Mutations in a minibinder against a nuclear transport factor 2 family protein

The target was a nuclear transport factor 2 family protein from Pseudomonadota.

Target sequence: MMSADISTSYLRSFSSGDPIVVANHVTDDFENNQMGVFGESIKGKTAYIQRLKPFLAKFKDLRYSTSNIIAEAEKVALAYDMTCSVDEHPIRMQGVMMITISDGLIRERSDYWDGLSFLMQTGMF

Starting binder sequence: MSILEVILGEDDEAFQEFLANSRKRVEEQLKKMGASDGMYEFVKREVDALLKRMEEYRRAYLEKKQ

Predicted structure:
Amino acid sequence: MMSADISTSYLRSFSSGDPIVVANHVTDDFENNQMGVFGESIKGKTAYIQRLKPFLAKFKDLRYSTSNIIAEAEKVALAYDMTCSVDEHPIRMQGVMMITISDGLIRERSDYWDGLSFLMQTGMF
Amino acid sequence: MSILEVILGEDDEAFQEFLANSRKRVEEQLKKMGASDGMYEFVKREVDALLKRMEEYRRAYLEKKQ
């Protein structure tokens, strides 16, 4: 299975709204690294599920769209748009994600996204 | 100083330092993952586009504030 397909399948799973469906795409030792100043880094699938629960409840109608992708063996980098609704406000964010794959699952996700655009759209400043 | 005060404030030098630190963190992760030259160029291009949009948004925000 190609690493790009594994990565896009993972991102598509967010639209399920189900933390378990999403977490089934990652390894037990999964790491989520937030490279910007926004977002919360985590280590481990269990912690990831606990973070996904409030996230998926808050970010409704979530949909990732990949605009550009490059894959080399078990490494993937992609540019994305993400749309959702937060407190009935439509949100669009853009970001860059780096992914490493282990045994057909995502082991590490490193993400930089436009937190300023998010805060301005939600009024959370 | 909060991150919002850095981004939306009038201190251009602080904002440029924030951008440089953002690029540095991305570069560090690219090294850690052993990214190829092609992946390096891809990620740097996409991050630069994001940071440029942030810069343009900040400029527009500061102009309207006056």
């Amino acid at each position: 299975m190609m690493s790009a397909d594994i990565s896009t399948s993972y991102l598509r799973s967010f639209s399920s709204g189900d933390p378990i469906v999403v977490a089934n795409h990652v390894t037990d030792d999964f790491e989520n690294n937030q490279m910007g100043v926004f977002g919360e880094s985590i280590k481990g699938k269990t912690a990831y599920i606990q973070r996904l629960k409030p996230f998926l409840a808050k970010f409704k109608d979530l949909r990732y769209s990949t605009s550009n992708i490059i894959a080399e063996a078990e490494k993937v980098a992609l540019a994305y748009d993400m749309t959702c609704s937060v407190d009935e406000h439509p949100i669009r964010m853009q970001g860059v994600m780096m992914i490493t794959i282990s045994d057909g699952l995502i082991r590490e996700r490193s993400d930089y996204w436009d937190g300023l655009s998010f805060l301005m759209q939600t009024g959370m400043f | 100083m909060s991150i919002l005060e850095v981004i939306l404030g009038e201190d251009d030098e602080a904002f440029q330092e924030f951008l440089a630190n953002s690029r540095k963190r991305v570069e560090e992760q690219l090294k850690k993952m052993g990214a190829s030259d092609g992946m390096y160029e891809f990620v740097k291009r996409e991050v630069d586009a994001l940071l440029k949009r942030m810069e343009e948004y900040r400029r527009a925000y500061l102009e309207k504030k006056q």

All structures and outcomes described here are model predictions, and none has been checked by experiment.

The first mutant combined p.Ile7Leu in the binder's helix 1 with p.Leu51Asn in helix 3, and predicted binding improved. Ile7 had rested against target Phe38 and Leu116, whereas leucine met Val37. Asn51 kept the old leucine's contact with target Tyr112 and added a hydrogen bond. An amide plausibly suits tyrosine, which offers a hydroxyl as well as a ring, but neither mutation was tested alone, and binder Ser22 lost its own bond to Tyr112. This mutant became the reference.

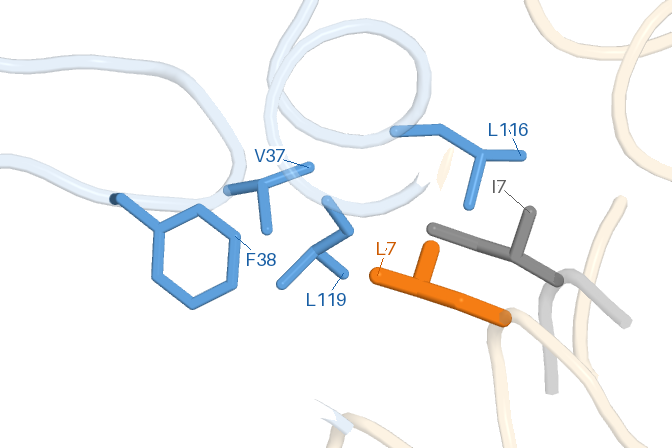
Binder p.Ile7Leu near target Val37, Phe38, Leu116 and Leu119, with the old side chain gray, the new one orange and target residues blue. Here and below, any dashes link polar atoms that lie close in one sampled model; the text goes by what most predictions agree on, which may be fewer bonds.

Pairing p.Ile3Pro in helix 1 with p.Glu46Val in helix 3 left predicted binding essentially unchanged, and the reference stayed. Position 3 only grazed target Val37 either way. Valine kept the glutamate's contacts with target Ala79 and Val96, suggesting that these nonpolar residues needed a carbon surface more than a charge.

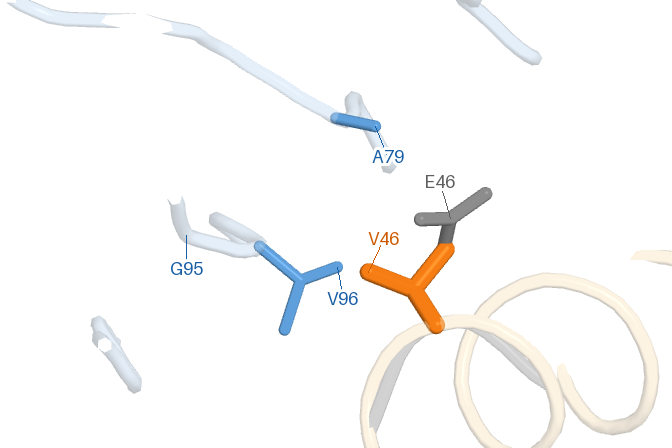
Binder p.Glu46Val beside target Ala79, Gly95 and Val96.

With p.Leu19Arg in helix 2 and p.Gly38Pro in helix 3, the modelled interface deteriorated, so both were dropped. Arginine gave up the leucine's faint contact with target Tyr112, while proline brushed target Ile70 and Glu72, where glycine had brushed only Ile70. These marginal contacts did not explain the loss, although proline's rigid ring may have disturbed the start of the helix.

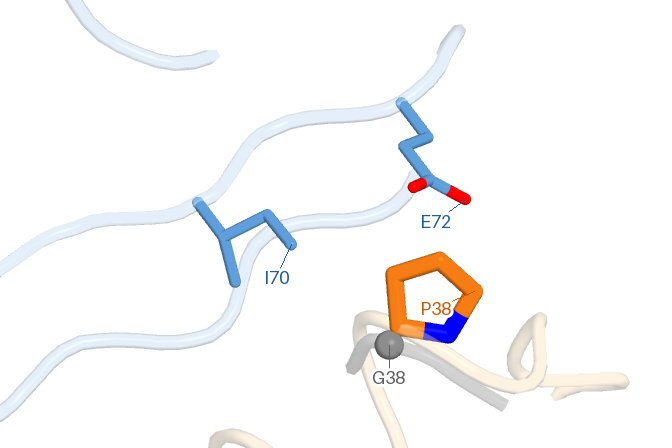
Binder p.Gly38Pro near target Ile70 and Glu72.

The helix 1 mutation p.Leu4Glu made no clear difference to predicted affinity and was not kept. Leucine had lain against target Leu119 and Phe125, and glutamate retained only Leu119. A charge is a poor partner for such oily residues, but new contacts from binder Ile3 and Leu7 to target Phe38 and Leu116, respectively, may have compensated.

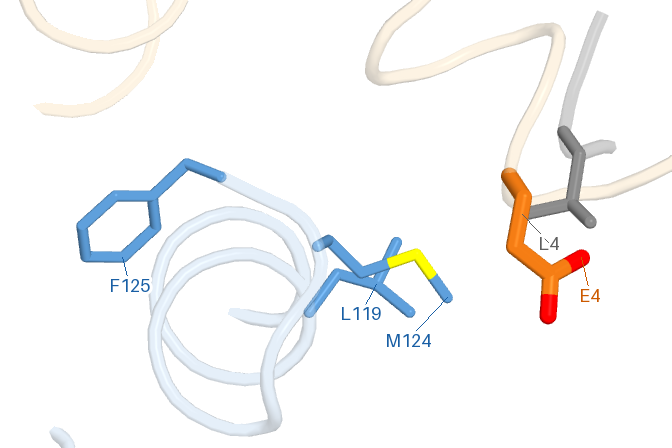
Binder p.Leu4Glu near target Leu119, Met124 and Phe125.

In helix 3, p.Arg53Lys gave neither a predicted gain nor a loss, leaving the reference in place. Lysine donated a hydrogen bond to target Gln94 as arginine had, so either long, basic side chain apparently served.

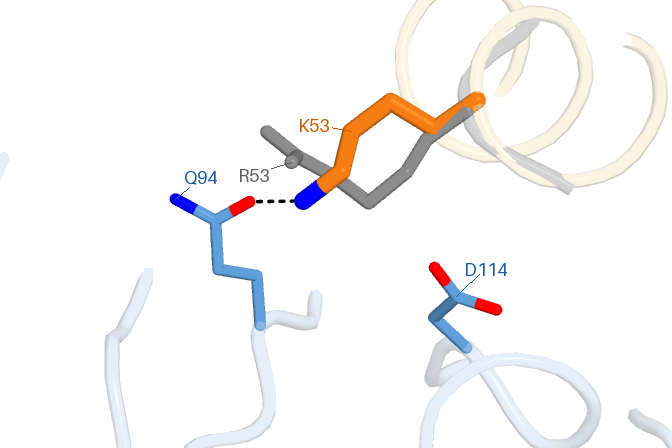
Binder p.Arg53Lys with target Gln94 and Asp114.

After p.Ala60Gly, farther along helix 3, predicted binding was unchanged, and alanine was retained. Neither residue made lasting contact with the target. Glycine generally destabilizes helices, but no such cost was evident here.

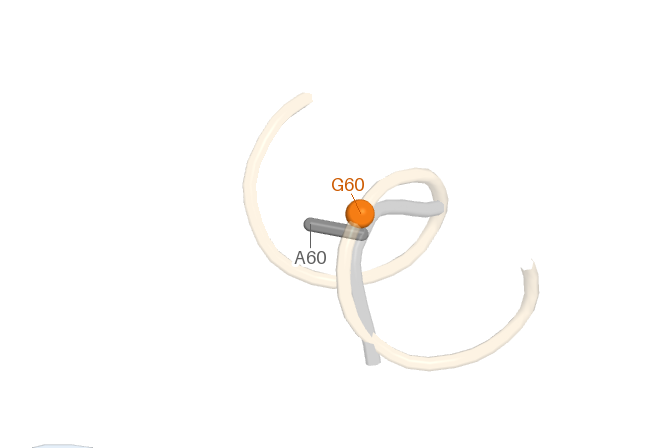
Binder p.Ala60Gly, with no target residue close enough to be drawn.

The mutant carrying p.Leu30Phe in helix 2 and p.Leu50Met in helix 3 was expected to be a weaker binder and was set aside. Phe30 added target Met35 to the leucine's contact with Met98. Met50 stayed on target Gly95 and Tyr112 but exchanged Gln94 and Val96 for Trp113 and Asp114. Binder Gln29 meanwhile lost its close fit against target Met98 and Ser110. The bulkier ring or the longer methionine may have displaced the helices on the target's strands, but their effects could not be separated.

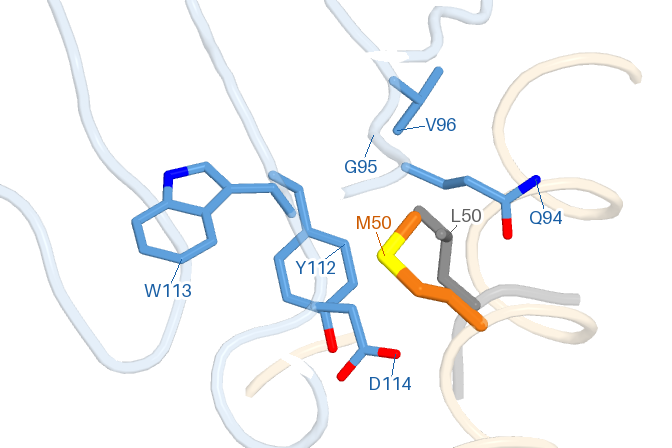
Binder p.Leu50Met among target Gln94, Gly95, Val96, Tyr112, Trp113 and Asp114.

Introducing p.Met39Trp near the start of helix 3 caused a large predicted loss, and methionine was kept. Tryptophan touched the same target residues, Ile70, Glu72, Lys75, Val76 and Ala77, and even added a hydrogen bond to the Ile70 backbone. Elsewhere, binder Leu4 left target Phe125, and binder Lys32 lost its salt bridge with target Glu31. The local contacts did not account for so large an effect; possibly the rigid indole shifted the whole binder where flexible methionine had fitted easily.

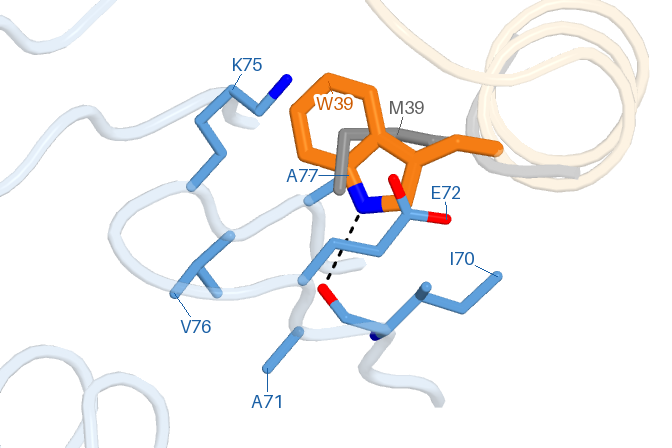
Binder p.Met39Trp against target Ile70, Glu72, Lys75, Val76 and Ala77.

Together, p.Lys32Arg in helix 2 and p.Val43Met in helix 3 left predicted affinity about level, and neither was adopted. Despite having the same charge, arginine did not maintain the lysine's salt bridges with target Glu31 and Glu108. Methionine kept the valine's contacts with target Val96 and Met98 and also reached Ala77. Extra nonpolar contact may have offset the lost pairing, or the salt bridges may have contributed little.

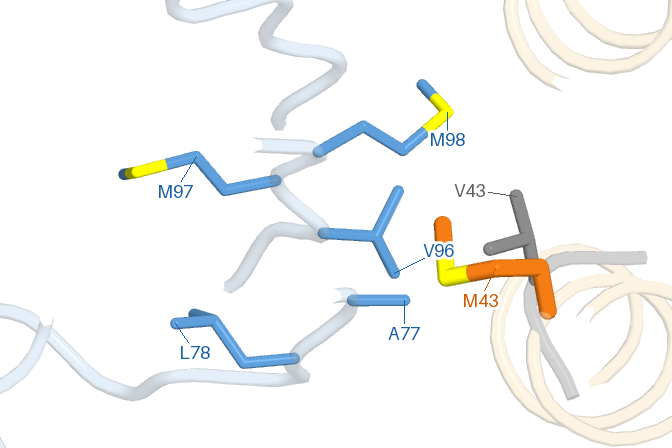
Binder p.Val43Met near target Ala77, Val96 and Met98.

The helix 3 pair p.Arg53Gln and p.Arg59Lys had no clear effect on predicted binding, so the reference stood. Gln53 preserved the hydrogen bond to target Gln94 and formed another with Asp114, while position 59 stayed clear of the target with either residue. A positive charge at binder position 53 therefore seemed dispensable.

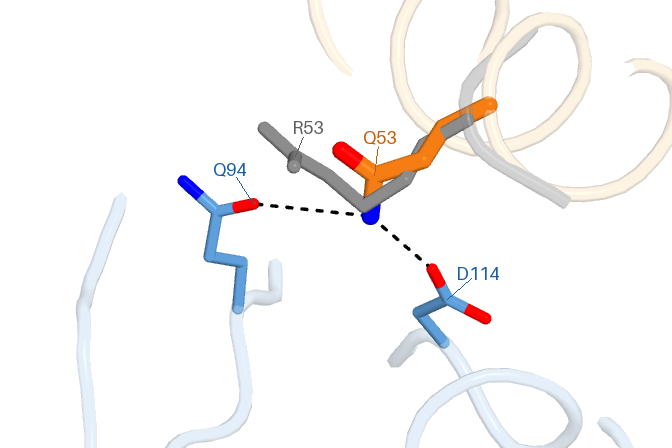
Binder p.Arg53Gln with target Gln94 and Asp114.

With p.Phe18Leu in helix 2, the modelled interface was about as good as before, and phenylalanine remained. The ring had leaned on target Val37, which the smaller leucine scarcely reached. Binder Ile3 and Leu7 gained contact with target Phe38, perhaps making up the difference along this hydrophobic loop.

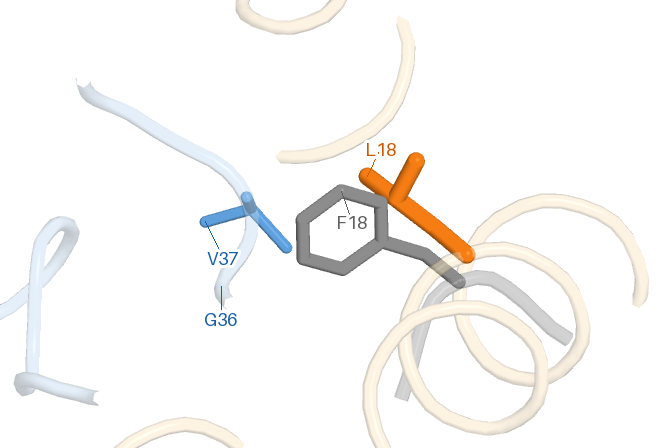
Binder p.Phe18Leu near target Gly36 and Val37.

Combining p.Phe18Tyr and p.Ser22Glu, a turn apart in helix 2, left predicted binding unchanged, and neither was carried forward. Tyrosine only skimmed target Gly36 and Val37, loosening the phenylalanine's hold on Val37. Glu22 kept the serine's contact with target Tyr112 and hydrogen-bonded to the Gly36 backbone, but binder Arg25 lost its bond to the backbone of target Met35. One polar link to the loop appeared to replace another.

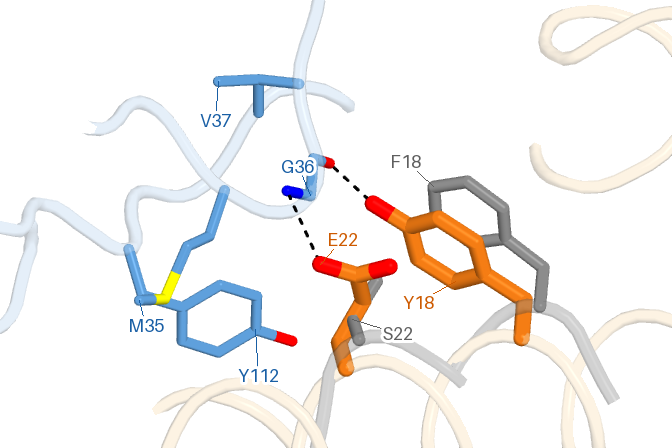
Binder p.Ser22Glu and p.Phe18Tyr near target Met35, Gly36, Val37 and Tyr112.

The helix 3 mutations p.Val43Leu and p.Arg53His were together expected to reduce affinity and were discarded. Leucine added target Ala77 to the valine's contacts with Val96 and Met98, much as methionine had. Histidine, however, lost the hydrogen bond to target Gln94 that arginine, lysine and glutamine had made. That was a plausible cause, though not an isolated one: binder Met33 and Gly34 also lost their backbone bonds to target Lys75, and binder Lys32 parted from target Glu31.

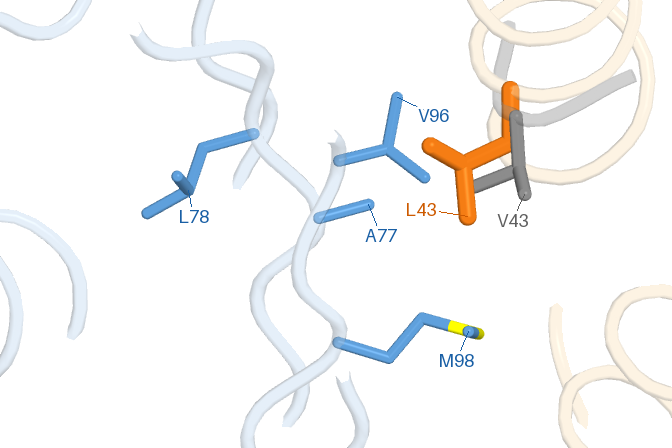
Binder p.Val43Leu near target Ala77, Leu78, Val96 and Met98.

The mutation p.Tyr57Thr in helix 3 was expected to enhance affinity. Tyrosine had contacted target Leu116 and Ser117, whereas threonine touched only Leu116, and binder Leu8 gained contact with target Met120. Removing the bulky ring may have let helix 1 settle closer to this hydrophobic target helix. As the only change, the mutation could take the credit, and this mutant became the reference.

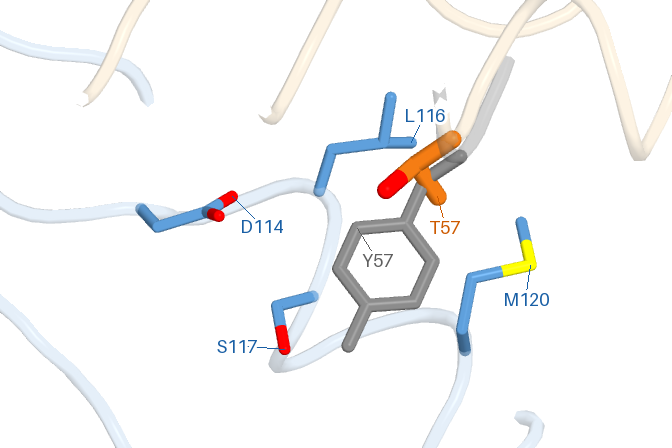
Binder p.Tyr57Thr near target Asp114, Leu116, Ser117 and Met120.

Adding p.Ile3Pro in helix 1 and p.Arg53Lys in helix 3 to this reference produced no clear predicted change, and neither was kept. Proline, like isoleucine, made only glancing contact with target Val37. Lys53 kept the bond to target Gln94 and gained a salt bridge with Asp114, while binder Leu50 slipped off target Val96.

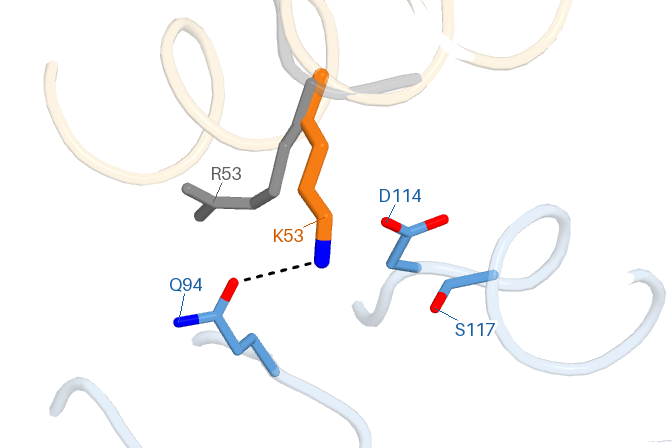
Binder p.Arg53Lys near target Gln94, Asp114 and Ser117.

For p.Glu46Asp with p.Arg53Lys, both in helix 3, predicted affinity was similar to that of the reference, which was retained. The shorter aspartate still touched target Val96 but no longer Ala79. Lysine traded the arginine's bond to target Gln94 for a salt bridge with Asp114, suggesting that either polar partner would do.

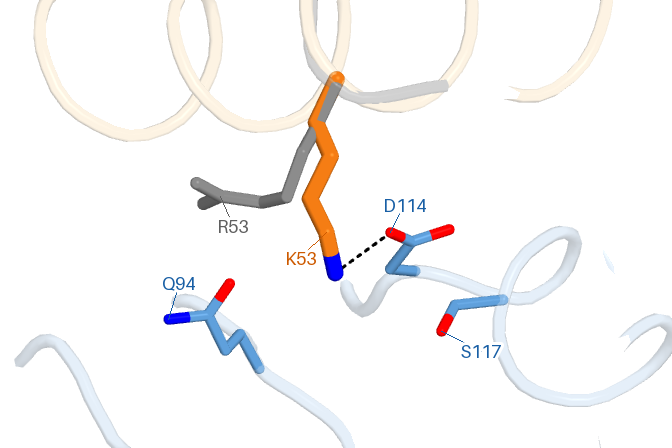
Binder p.Arg53Lys, made alongside p.Glu46Asp, near target Gln94, Asp114 and Ser117.

Made alone in the Thr57 reference, p.Arg53Lys left predicted binding unchanged, and arginine stayed. Lysine maintained the bond to target Gln94 and added the Asp114 salt bridge. An exposed ion pair often yields little, because both charges must give up favorable interactions with water, and that may have applied here.

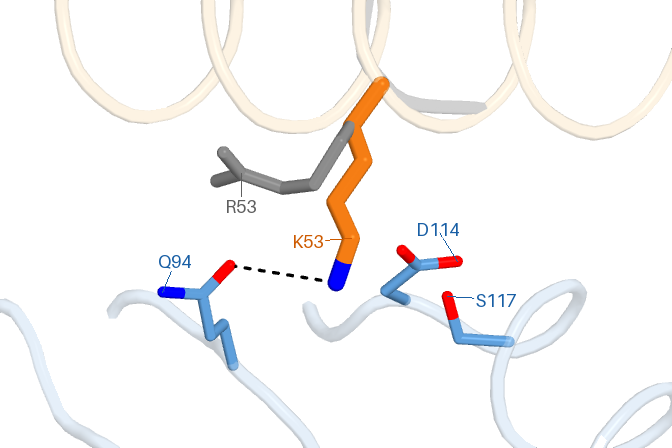
Binder p.Arg53Lys on its own, near target Gln94, Asp114 and Ser117.

The mutant with p.Val47Pro and p.Thr57Met in helix 3 was expected to be a much weaker binder and was rejected. Pro47 kept the valine's contact with target Tyr112 and added Val96, but proline lacks the backbone NH needed in mid-helix and may have bent it. Met57 touched target Ser117 as well as Leu116, as tyrosine had, and binder Leu8 lost target Met120. This fitted the idea that position 57 needed to be small, although either mutation could have driven the loss.

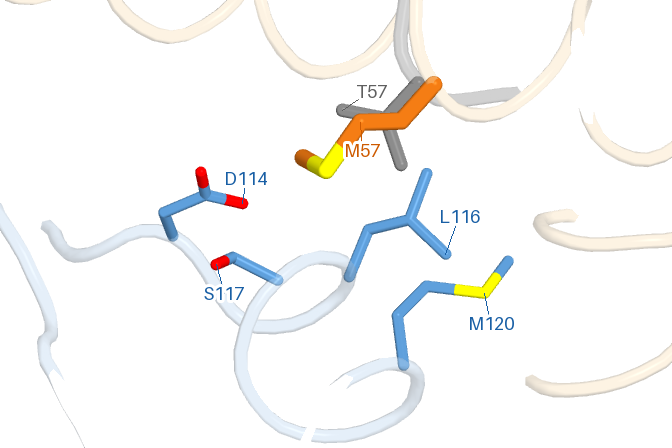
Binder p.Thr57Met near target Asp114, Leu116, Ser117 and Met120.

In helix 1, p.Leu8Ile made little difference to predicted binding and was not adopted. Isoleucine kept the leucine's contacts with target Met120 and Phe125 but lost Leu116. This hydrophobic patch seemed to tolerate either branching pattern.

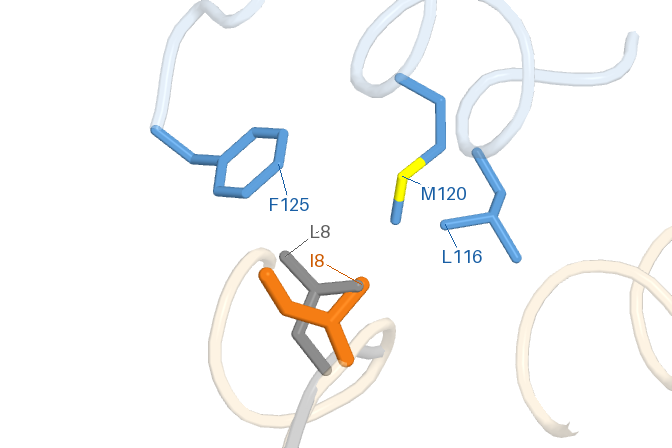
Binder p.Leu8Ile beside target Leu116, Met120 and Phe125.

The best design overall was the reference carrying p.Ile7Leu, p.Leu51Asn and p.Tyr57Thr. It had a confidently modelled interface and was expected to be a stronger binder than the starting design.

Final binder sequence: MSILEVLLGEDDEAFQEFLANSRKRVEEQLKKMGASDGMYEFVKREVDALNKRMEETRRAYLEKKQ

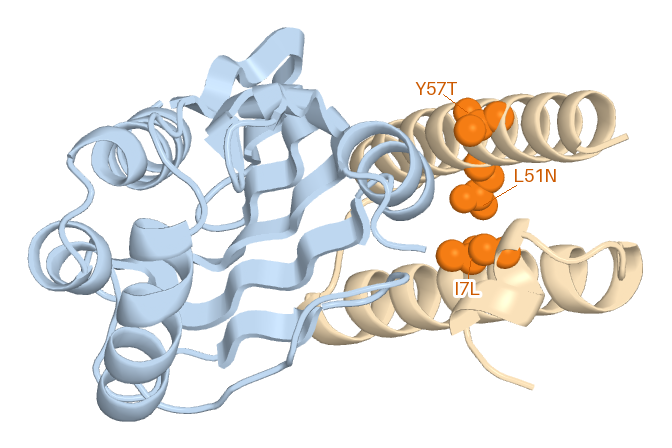
The whole final complex, with the target pale blue, the binder pale orange and side chains that differ from the start as orange spheres.

The predictions favored nonpolar side chains of moderate size across the target's strands. Binder Met39 and Phe42 covered the region around target Ile70 and Ala77, binder Leu30, Met33 and Val43 gathered on target Met98, and binder Leu50 spanned target Gln94 to Val96 and Tyr112. Binder Leu4, Leu8 and Tyr61 covered the hydrophobic patch formed by target Leu116, Leu119, Met120 and Phe125, where a small threonine at binder position 57 was preferred to tyrosine.

Among polar contacts, the favored design had binder Asn51 bonded to target Tyr112, although Asn51 arrived together with Leu7. Binder Gln29 bonded to target Glu108 and Ser110, and binder Arg25, Gly34 and Ser36 to target Met35, Lys75 and Glu72, respectively, though these binder positions were never varied. Binder position 53 accepted arginine, lysine or glutamine directed at target Gln94 or Asp114, and positions 3, 18 and 46 were also permissive.

The predictions argued most clearly against tryptophan at binder position 39. They also disfavored Pro47 with Met57, Arg19 with Pro38, Phe30 with Met50, and Leu43 with His53, each tested only as a pair. Overall, they favored an unbroken helix 3 and side chains sized to their sites over added bulk or extra polar bonds.